Recognition of a PepSY-like domain by a nanobody

The target is a putative beta-lactamase-inhibitor-like PepSY-like domain-containing protein from Duncaniella dubosii, or possibly one domain of it: MTGASSYDVLFASGLEIDFDADGNWTDVDAPRGKVLPAGIVPLEIEEQLPDLSTTTGVNEISRDIYGYELELINGQELAFDTTYKFLGFLD

The starting binder is a nanobody (VHH) of 117 residues: QVQLQESGGGLVQPGGSLRLSCAASGSISSFAYIGWYRQAPGKQRELVAAILSNGKTAYADSVKGRFTISRDNAKNTVYLQMNSLKPEDTAVYYCTALDASTHTEYWGQGTQVTVSS

A model of the two together, with the target as the first chain:
Amino acid sequence: MTGASSYDVLFASGLEIDFDADGNWTDVDAPRGKVLPAGIVPLEIEEQLPDLSTTTGVNEISRDIYGYELELINGQELAFDTTYKFLGFLD
Amino acid sequence: QVQLQESGGGLVQPGGSLRLSCAASGSISSFAYIGWYRQAPGKQRELVAAILSNGKTAYADSVKGRFTISRDNAKNTVYLQMNSLKPEDTAVYYCTALDASTHTEYWGQGTQVTVSS
Repeated sequence: MTGASSYDVLFASGLEIDFDADGNWTDVDAPRGKVLPAGIVPLEIEEQLPDLSTTTGVNEISRDIYGYELELINGQELAFDTTYKFLGFLD
Repeated sequence: QVQLQESGGGLVQPGGSLRLSCAASGSISSFAYIGWYRQAPGKQRELVAAILSNGKTAYADSVKGRFTISRDNAKNTVYLQMNSLKPEDTAVYYCTALDASTHTEYWGQGTQVTVSS
């Protein structure tokens, strides 16, 4: 899976979840400038963020074959594998 | 079984460059990621750079802008171009890969990079 979406669901809160054709989520987006609600980012990833010197919240999480990609409010993009191991800053 | 073989390590002066190679016995496009970790004496292994299955590249903050990871799918090889080397880059560099379906980690034997101060 490359993270391509087939349909989305928009919640009253402004949260959006994108799904592939098989019904698996591929992206969860908060409204511009807002952080994702608690419980969406896996705890194992959230616990690593302070040690990575990140000072802003997570606006978006997406899922790909390699694992997870986070986009922070400040525009930084982080990658984690399927076992939540940090893979680095995307560029 | 997949095997990873590193080459290209050596001794270099600060400010110099090296290019590491990692030859894989299996298709590199079948991994969740393939890339490089390093370990200095008395320190934990740390990420250096990786090519992800979607083609994006990821870097440790300490090497971003100085190191470039790339691949040659025809040769089943991944490269790490290391520029502007510093003494703190001295470490054993390991090629590593993760199989997306089995979560099997593959590691090479390592190649020493020494940047003299």

Residues are numbered sequentially along each chain, not by an antibody scheme. All structures and changes in binding described here come from computation, not experiment.

The site spans several target strands and their adjoining loops, mixing exposed hydrophobic side chains with acidic ones. The binder's CDR2 lies along the target's C-terminal segment, where binder T57 and Y59 form main-chain hydrogen bonds with target D91 and F89. Binder A32, L52 and N54 gather around target Y66, while binder Y33 and L47 rest on target L87. Salt bridges join binder K56 to target E69 and binder E105 to target K85.

Each step mutates the reference, meaning the best design so far, and is compared with it. The starting design is the first reference.

1. A32I and E105Y are made together. A32, in CDR1, rests against target Y66, and E105, in CDR3, pairs with target K85. The combination is predicted to impair binding severely and is dropped. No reliable binding arrangement emerges. Isoleucine may crowd the target's ring, and tyrosine cannot keep the salt bridge, but the two effects are not separated.

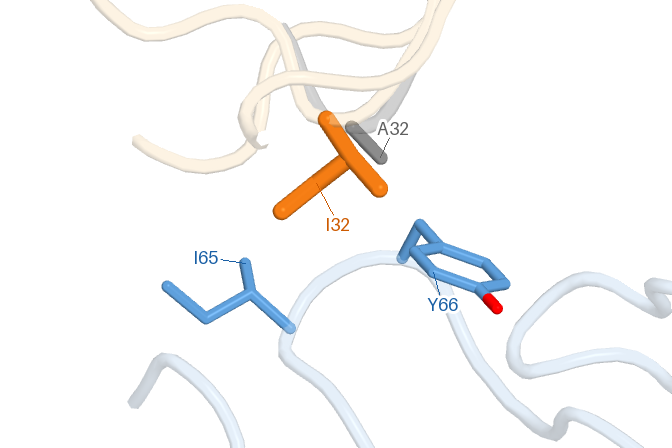
A32I is overlaid on the reference pose beside target I65 and Y66, with the old side chain gray, the new one orange and target residues blue. Dashes in these pictures mark polar contacts in a single prediction; a bond that most other predictions lack is treated as absent in the text.

2. A32Y and A58M enlarge two alanines, the first touching target Y66 and the second, in CDR2, lying against target G88. Predicted binding is greatly impaired, and both alanines stay. The variant cannot be placed with confidence. A glycine lets a partner approach the target's backbone closely, so methionine may lack room, although the tyrosine could equally be responsible.

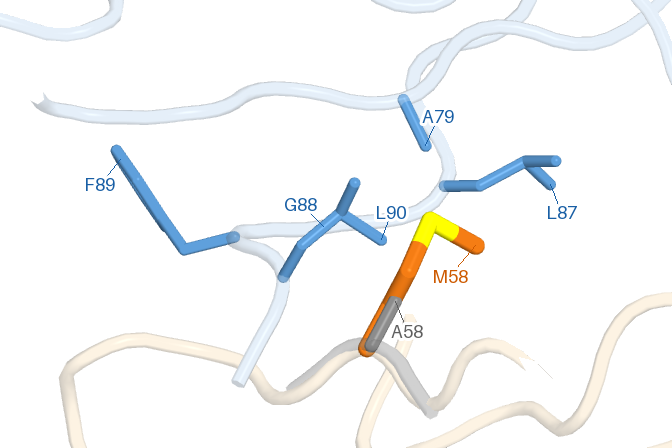
A58M is overlaid on the reference pose near target A79, L87, G88, F89 and L90.

3. Y33M replaces a CDR1 tyrosine that hydrogen-bonds to target D81 and leans on target L87. This mutation alone is predicted to impair binding sharply and is set aside. The model settles on no dependable complex. Methionine is hydrophobic but has neither a flat ring nor a hydroxyl, which suggests that this mixed polar and nonpolar patch needs one or both.

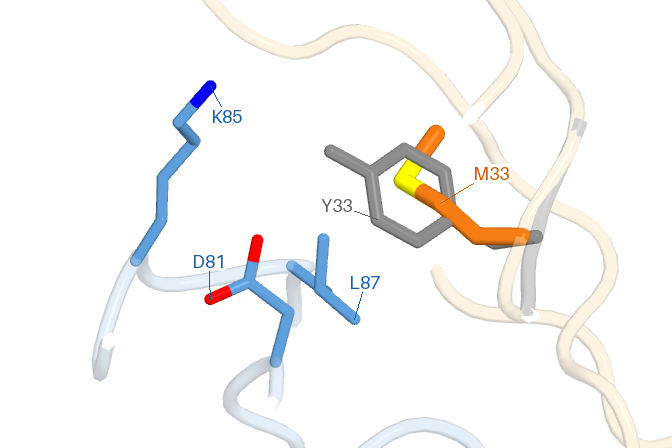
Y33M is superimposed on the reference pose with target D81, K85 and L87.

4. L52Q and T57R both alter CDR2, where L52 contacts target Y66 and the backbone of T57 bonds to that of target D91. A large impairment of binding is predicted, so the reference stands. The new contacts are uncertain. Glutamine puts a polar amide at a hydrophobic contact, and arginine removes a strand-favoring threonine from the backbone pairing; either could be costly.

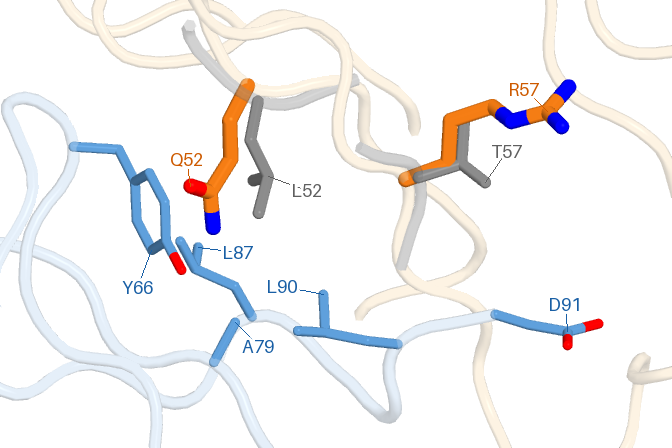
L52Q and T57R are overlaid on the reference pose among target Y66, A79, L87, L90 and D91.

5. A32V changes only the alanine beside target Y66. It is predicted to impair binding severely and is not kept. No trustworthy pose remains, although valine adds just two methyl groups. Space here is probably very tight, a reading that also fits the isoleucine and tyrosine variants of steps 1 and 2.

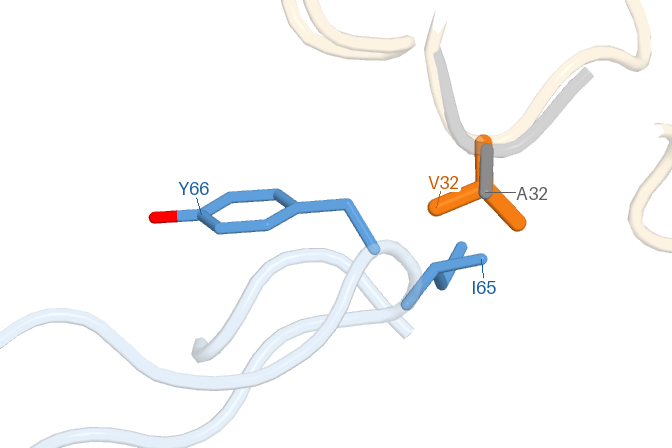
A32V is superimposed on the reference pose next to target I65 and Y66.

6. L52Y and L98Y exchange two leucines for tyrosines. L52 sits against target Y66, whereas L98, in CDR3, has no persistent contact with the target. Together they are predicted to impair binding greatly, and neither is retained. The binder adopts a different pose, with its Y52 on target F86, G88 and F89 and its Y98 on target L87. The rings may not fit the original arrangement, and their new contacts evidently do not make up for leaving it.

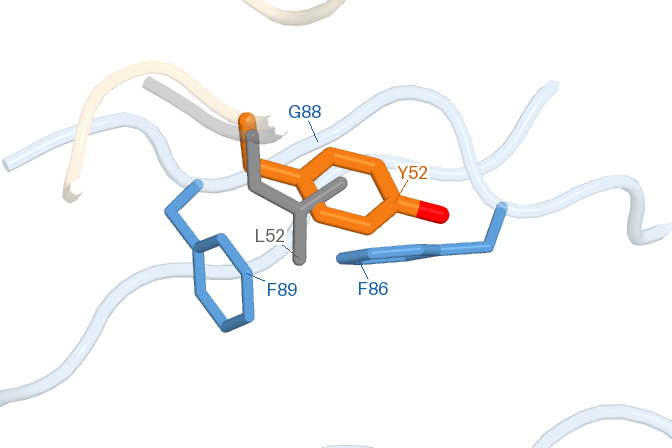
L52Y is shown with target F86, G88 and F89, with the reference binder laid onto the variant's pose.

7. L52V shortens the leucine that meets target Y66. Binding is predicted to be strongly impaired, and leucine stays. The complex can no longer be modelled with confidence. Since valine is also hydrophobic, the position seems to depend on reach and shape: a shorter side chain that branches next to the backbone may fail to fill the same space.

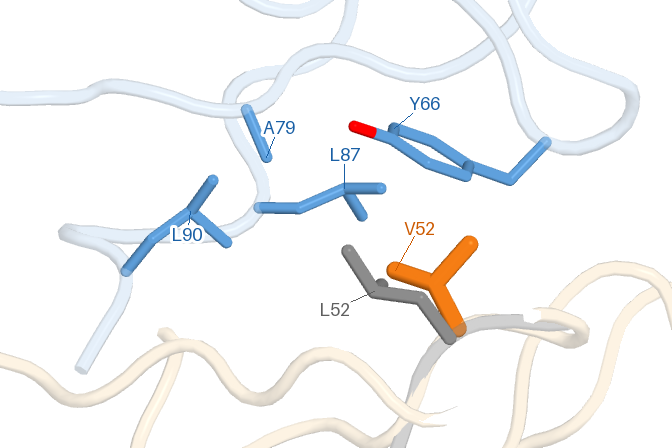
L52V is overlaid on the reference pose with target Y66, A79, L87 and L90.

8. Y59I replaces a CDR2 tyrosine that touches target D91 and shares a main-chain hydrogen bond with target F89. The mutation is predicted to impair binding and is discarded. The main-chain bond survives, and binder A58 gains contact with target L87. However, position 59 no longer touches target D91, and framework K64 loses its hydrogen bond to the backbone of target L90. The ring may help organize this edge of the interface.

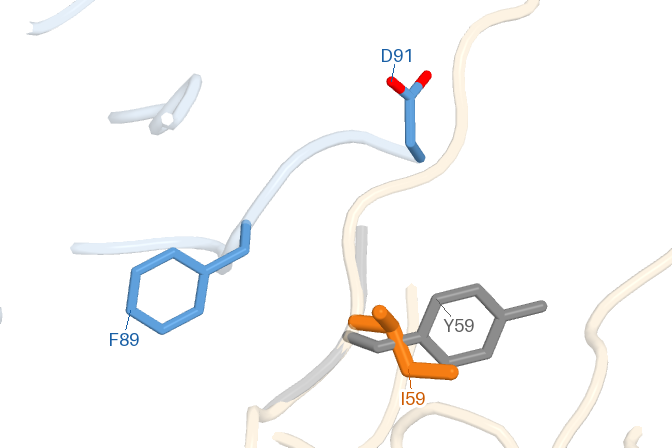
Y59I is shown beside target F89 and D91.

9. L52W is combined with L98N, changing the leucine on target Y66 and the CDR3 leucine that lacks a stable partner. The prediction is a severe impairment of binding, leaving the reference unchanged. No well-defined complex is found. Tryptophan may be too bulky for a space suited to leucine, though a contribution from the asparagine cannot be excluded.

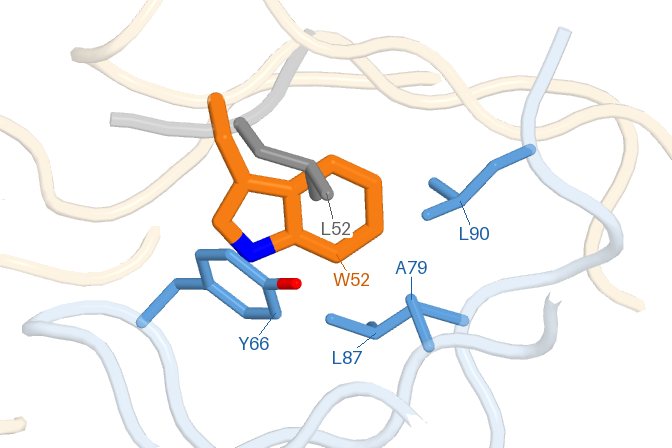
L52W is superimposed on the reference pose among target Y66, A79, L87 and L90.

10. S53G removes a CDR2 side chain at a position that only grazes target I65 and Y66. Predicted binding is impaired, so serine remains. The glycine brushes target Y66, binder L52 gains contact with target L87, and binder N54 switches its hydrogen bond from target D64 to target E69. Glycine's flexibility probably lets the loop resettle, so a residue with little direct contact may still matter by positioning its neighbors.

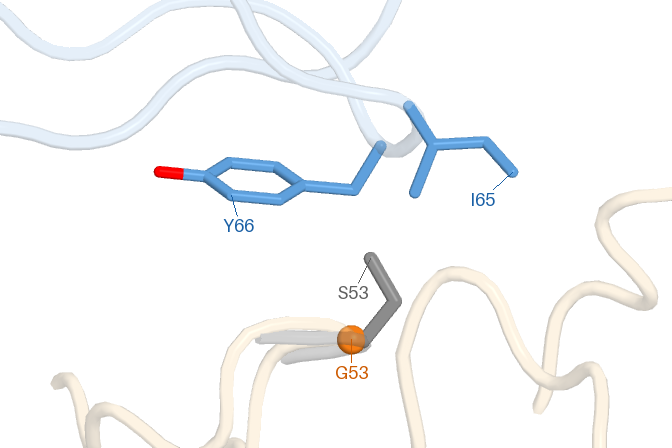
S53G is shown with target I65 and Y66.

11. Y59V returns to the tyrosine that lies along target F89 and D91. It is predicted to impair binding and is not carried forward. Valine keeps both the backbone bond and the contact with target D91, to which binder T57 gains a hydrogen bond. Yet binder K64 again loses its bond to target L90. That loss, shared with step 8, is a likelier explanation than packing against target D91.

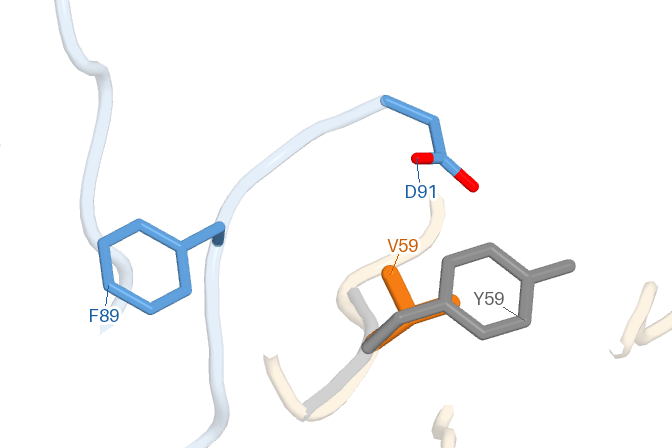
Y59V is shown next to target F89 and D91.

12. K56R and A100K are introduced together. K56, in CDR2, pairs with target E69 and lies against target L90, while A100, in CDR3, just reaches target I65. The pair is predicted to improve binding, and this variant becomes the reference. Binder R56 keeps the lysine's contacts and adds a salt bridge to target E77, and binder K100 now packs against target I65. Arginine's broad guanidinium group is suited to spanning neighboring carboxylates, and lysine's methylene chain offers more nonpolar surface than alanine. Either mutation, or both, may supply the gain.

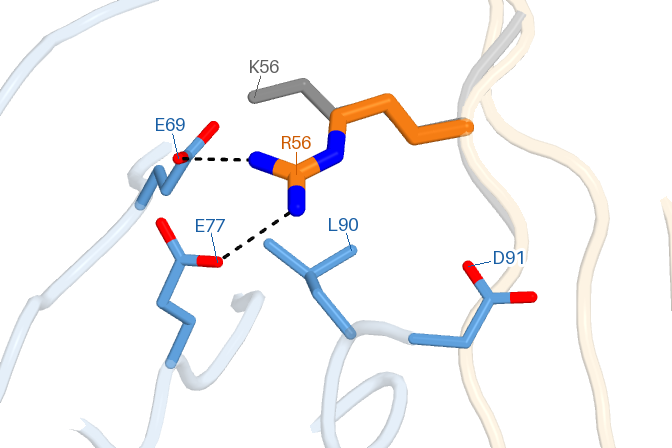
K56R is shown among target E69, E77, L90 and D91.

13. Y33N is paired with L52I. In the new reference, Y33 hydrogen-bonds to target D81 and K85 and rests on target D81 and L87, while L52 still meets target Y66. These mutations are predicted to impair binding greatly and are dropped. The binder's placement becomes uncertain. Asparagine can form hydrogen bonds but lacks tyrosine's reach, and isoleucine branches as valine does. Both explanations agree with steps 3 and 7, though neither is isolated here.

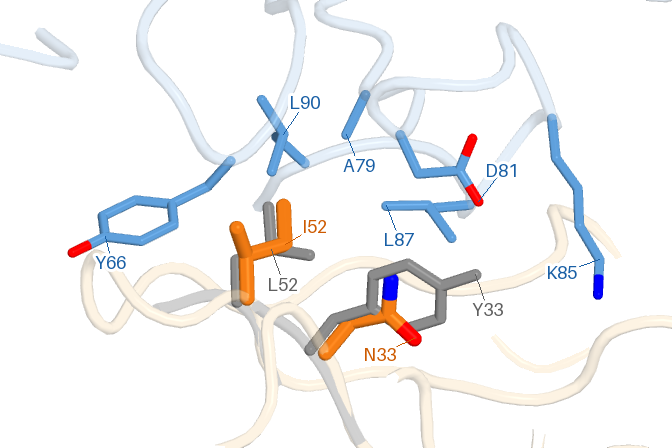
L52I and Y33N are shown with target Y66, A79, D81, K85, L87 and L90.

14. S53T and Y59L change the serine that skims target D64, I65 and Y66 and the tyrosine that contacts target F89 and D91. Binding is predicted to be heavily impaired, and the reference holds. Binder T53 presses more closely on target I65 and Y66, while binder L59 keeps the backbone bond but loses contact with target D91. Removing the ring probably costs something, as in steps 8 and 11, and threonine may strain the loop. The contacts alone do not explain the size of the loss.

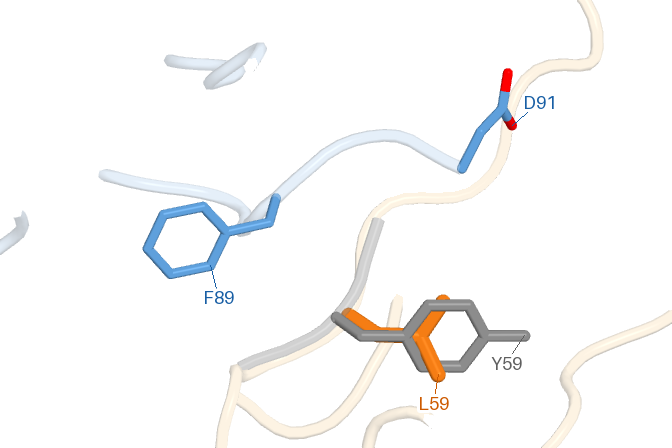
Y59L is shown beside target F89 and D91.

15. L98V trims a CDR3 leucine that, in the current reference, makes only glancing contact with target T82. The mutation is predicted to improve binding and joins K56R and A100K in the reference. Valine has no lasting contact with the target, so the contacts do not account for the gain. A smaller, strand-favoring residue might steady the base of CDR3, but that is conjecture.

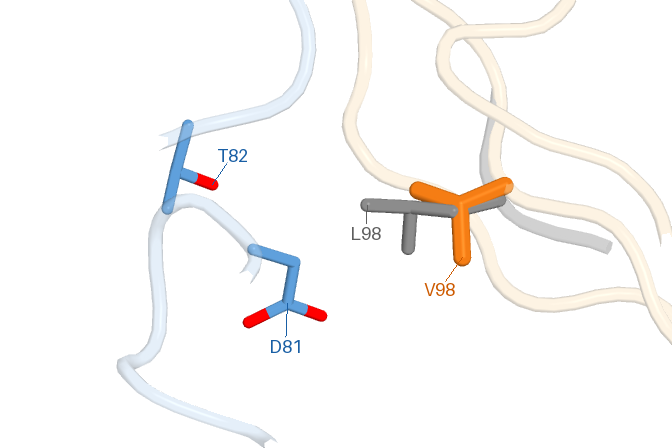
L98V is shown near target D81 and T82.

16. K100F replaces the lysine lying against target I65. A large impairment of binding is predicted, and lysine is kept. Phenylalanine touches the same residue, so the contacts offer no clear cause. The rigid ring may fit less well than a flexible chain, or the positive charge may be useful near this acidic surface.

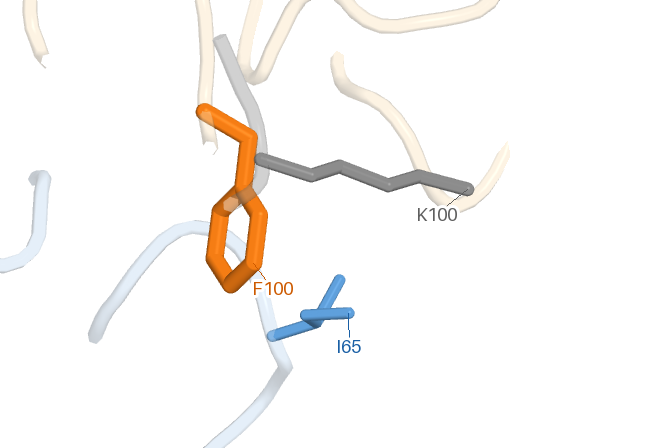
K100F is shown against target I65.

The best design is that of step 15, which carries K56R, L98V and A100K: QVQLQESGGGLVQPGGSLRLSCAASGSISSFAYIGWYRQAPGKQRELVAAILSNGRTAYADSVKGRFTISRDNAKNTVYLQMNSLKPEDTAVYYCTAVDKSTHTEYWGQGTQVTVSS

Together these mutations are predicted to improve binding greatly over the start, and the interface is modelled with confidence.

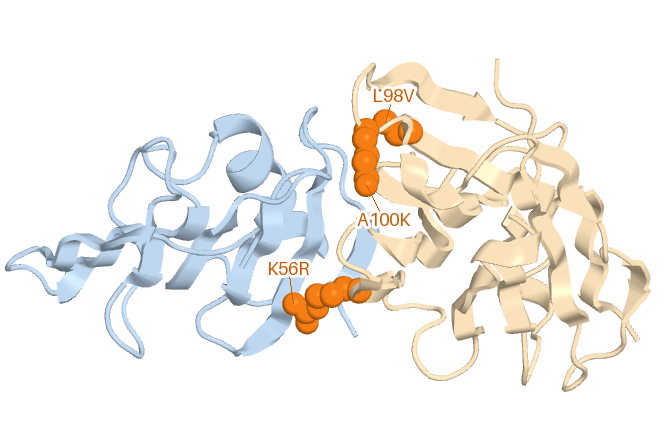
The whole final complex is shown with the target pale blue, the binder pale orange and the side chains of K56R, L98V and A100K as orange spheres.

The predictions favor a binder that preserves a close fit around target Y66 and L87. That means a small alanine at binder position 32, leucine at 52, and at 33 a tyrosine that can both pack and hydrogen-bond to target D81. They also favor keeping CDR2 paired with the target's C-terminal backbone, with serine at 53 and tyrosine at 59, the latter apparently supporting the hydrogen bond from binder K64 to target L90.

Around this core, the favored binder residues are arginine at 56, facing target E69 and E77, together with lysine at 100 against target I65, and a compact valine at 98. The changes to avoid are added bulk at 32, loss of tyrosine at 33 or 59, a reshaped side chain at 52, glycine at 53 and phenylalanine at 100. Binder T57, A58 and E105 are also reasonable to keep, though the evidence is weaker because each is changed only alongside a mutation at a sensitive position.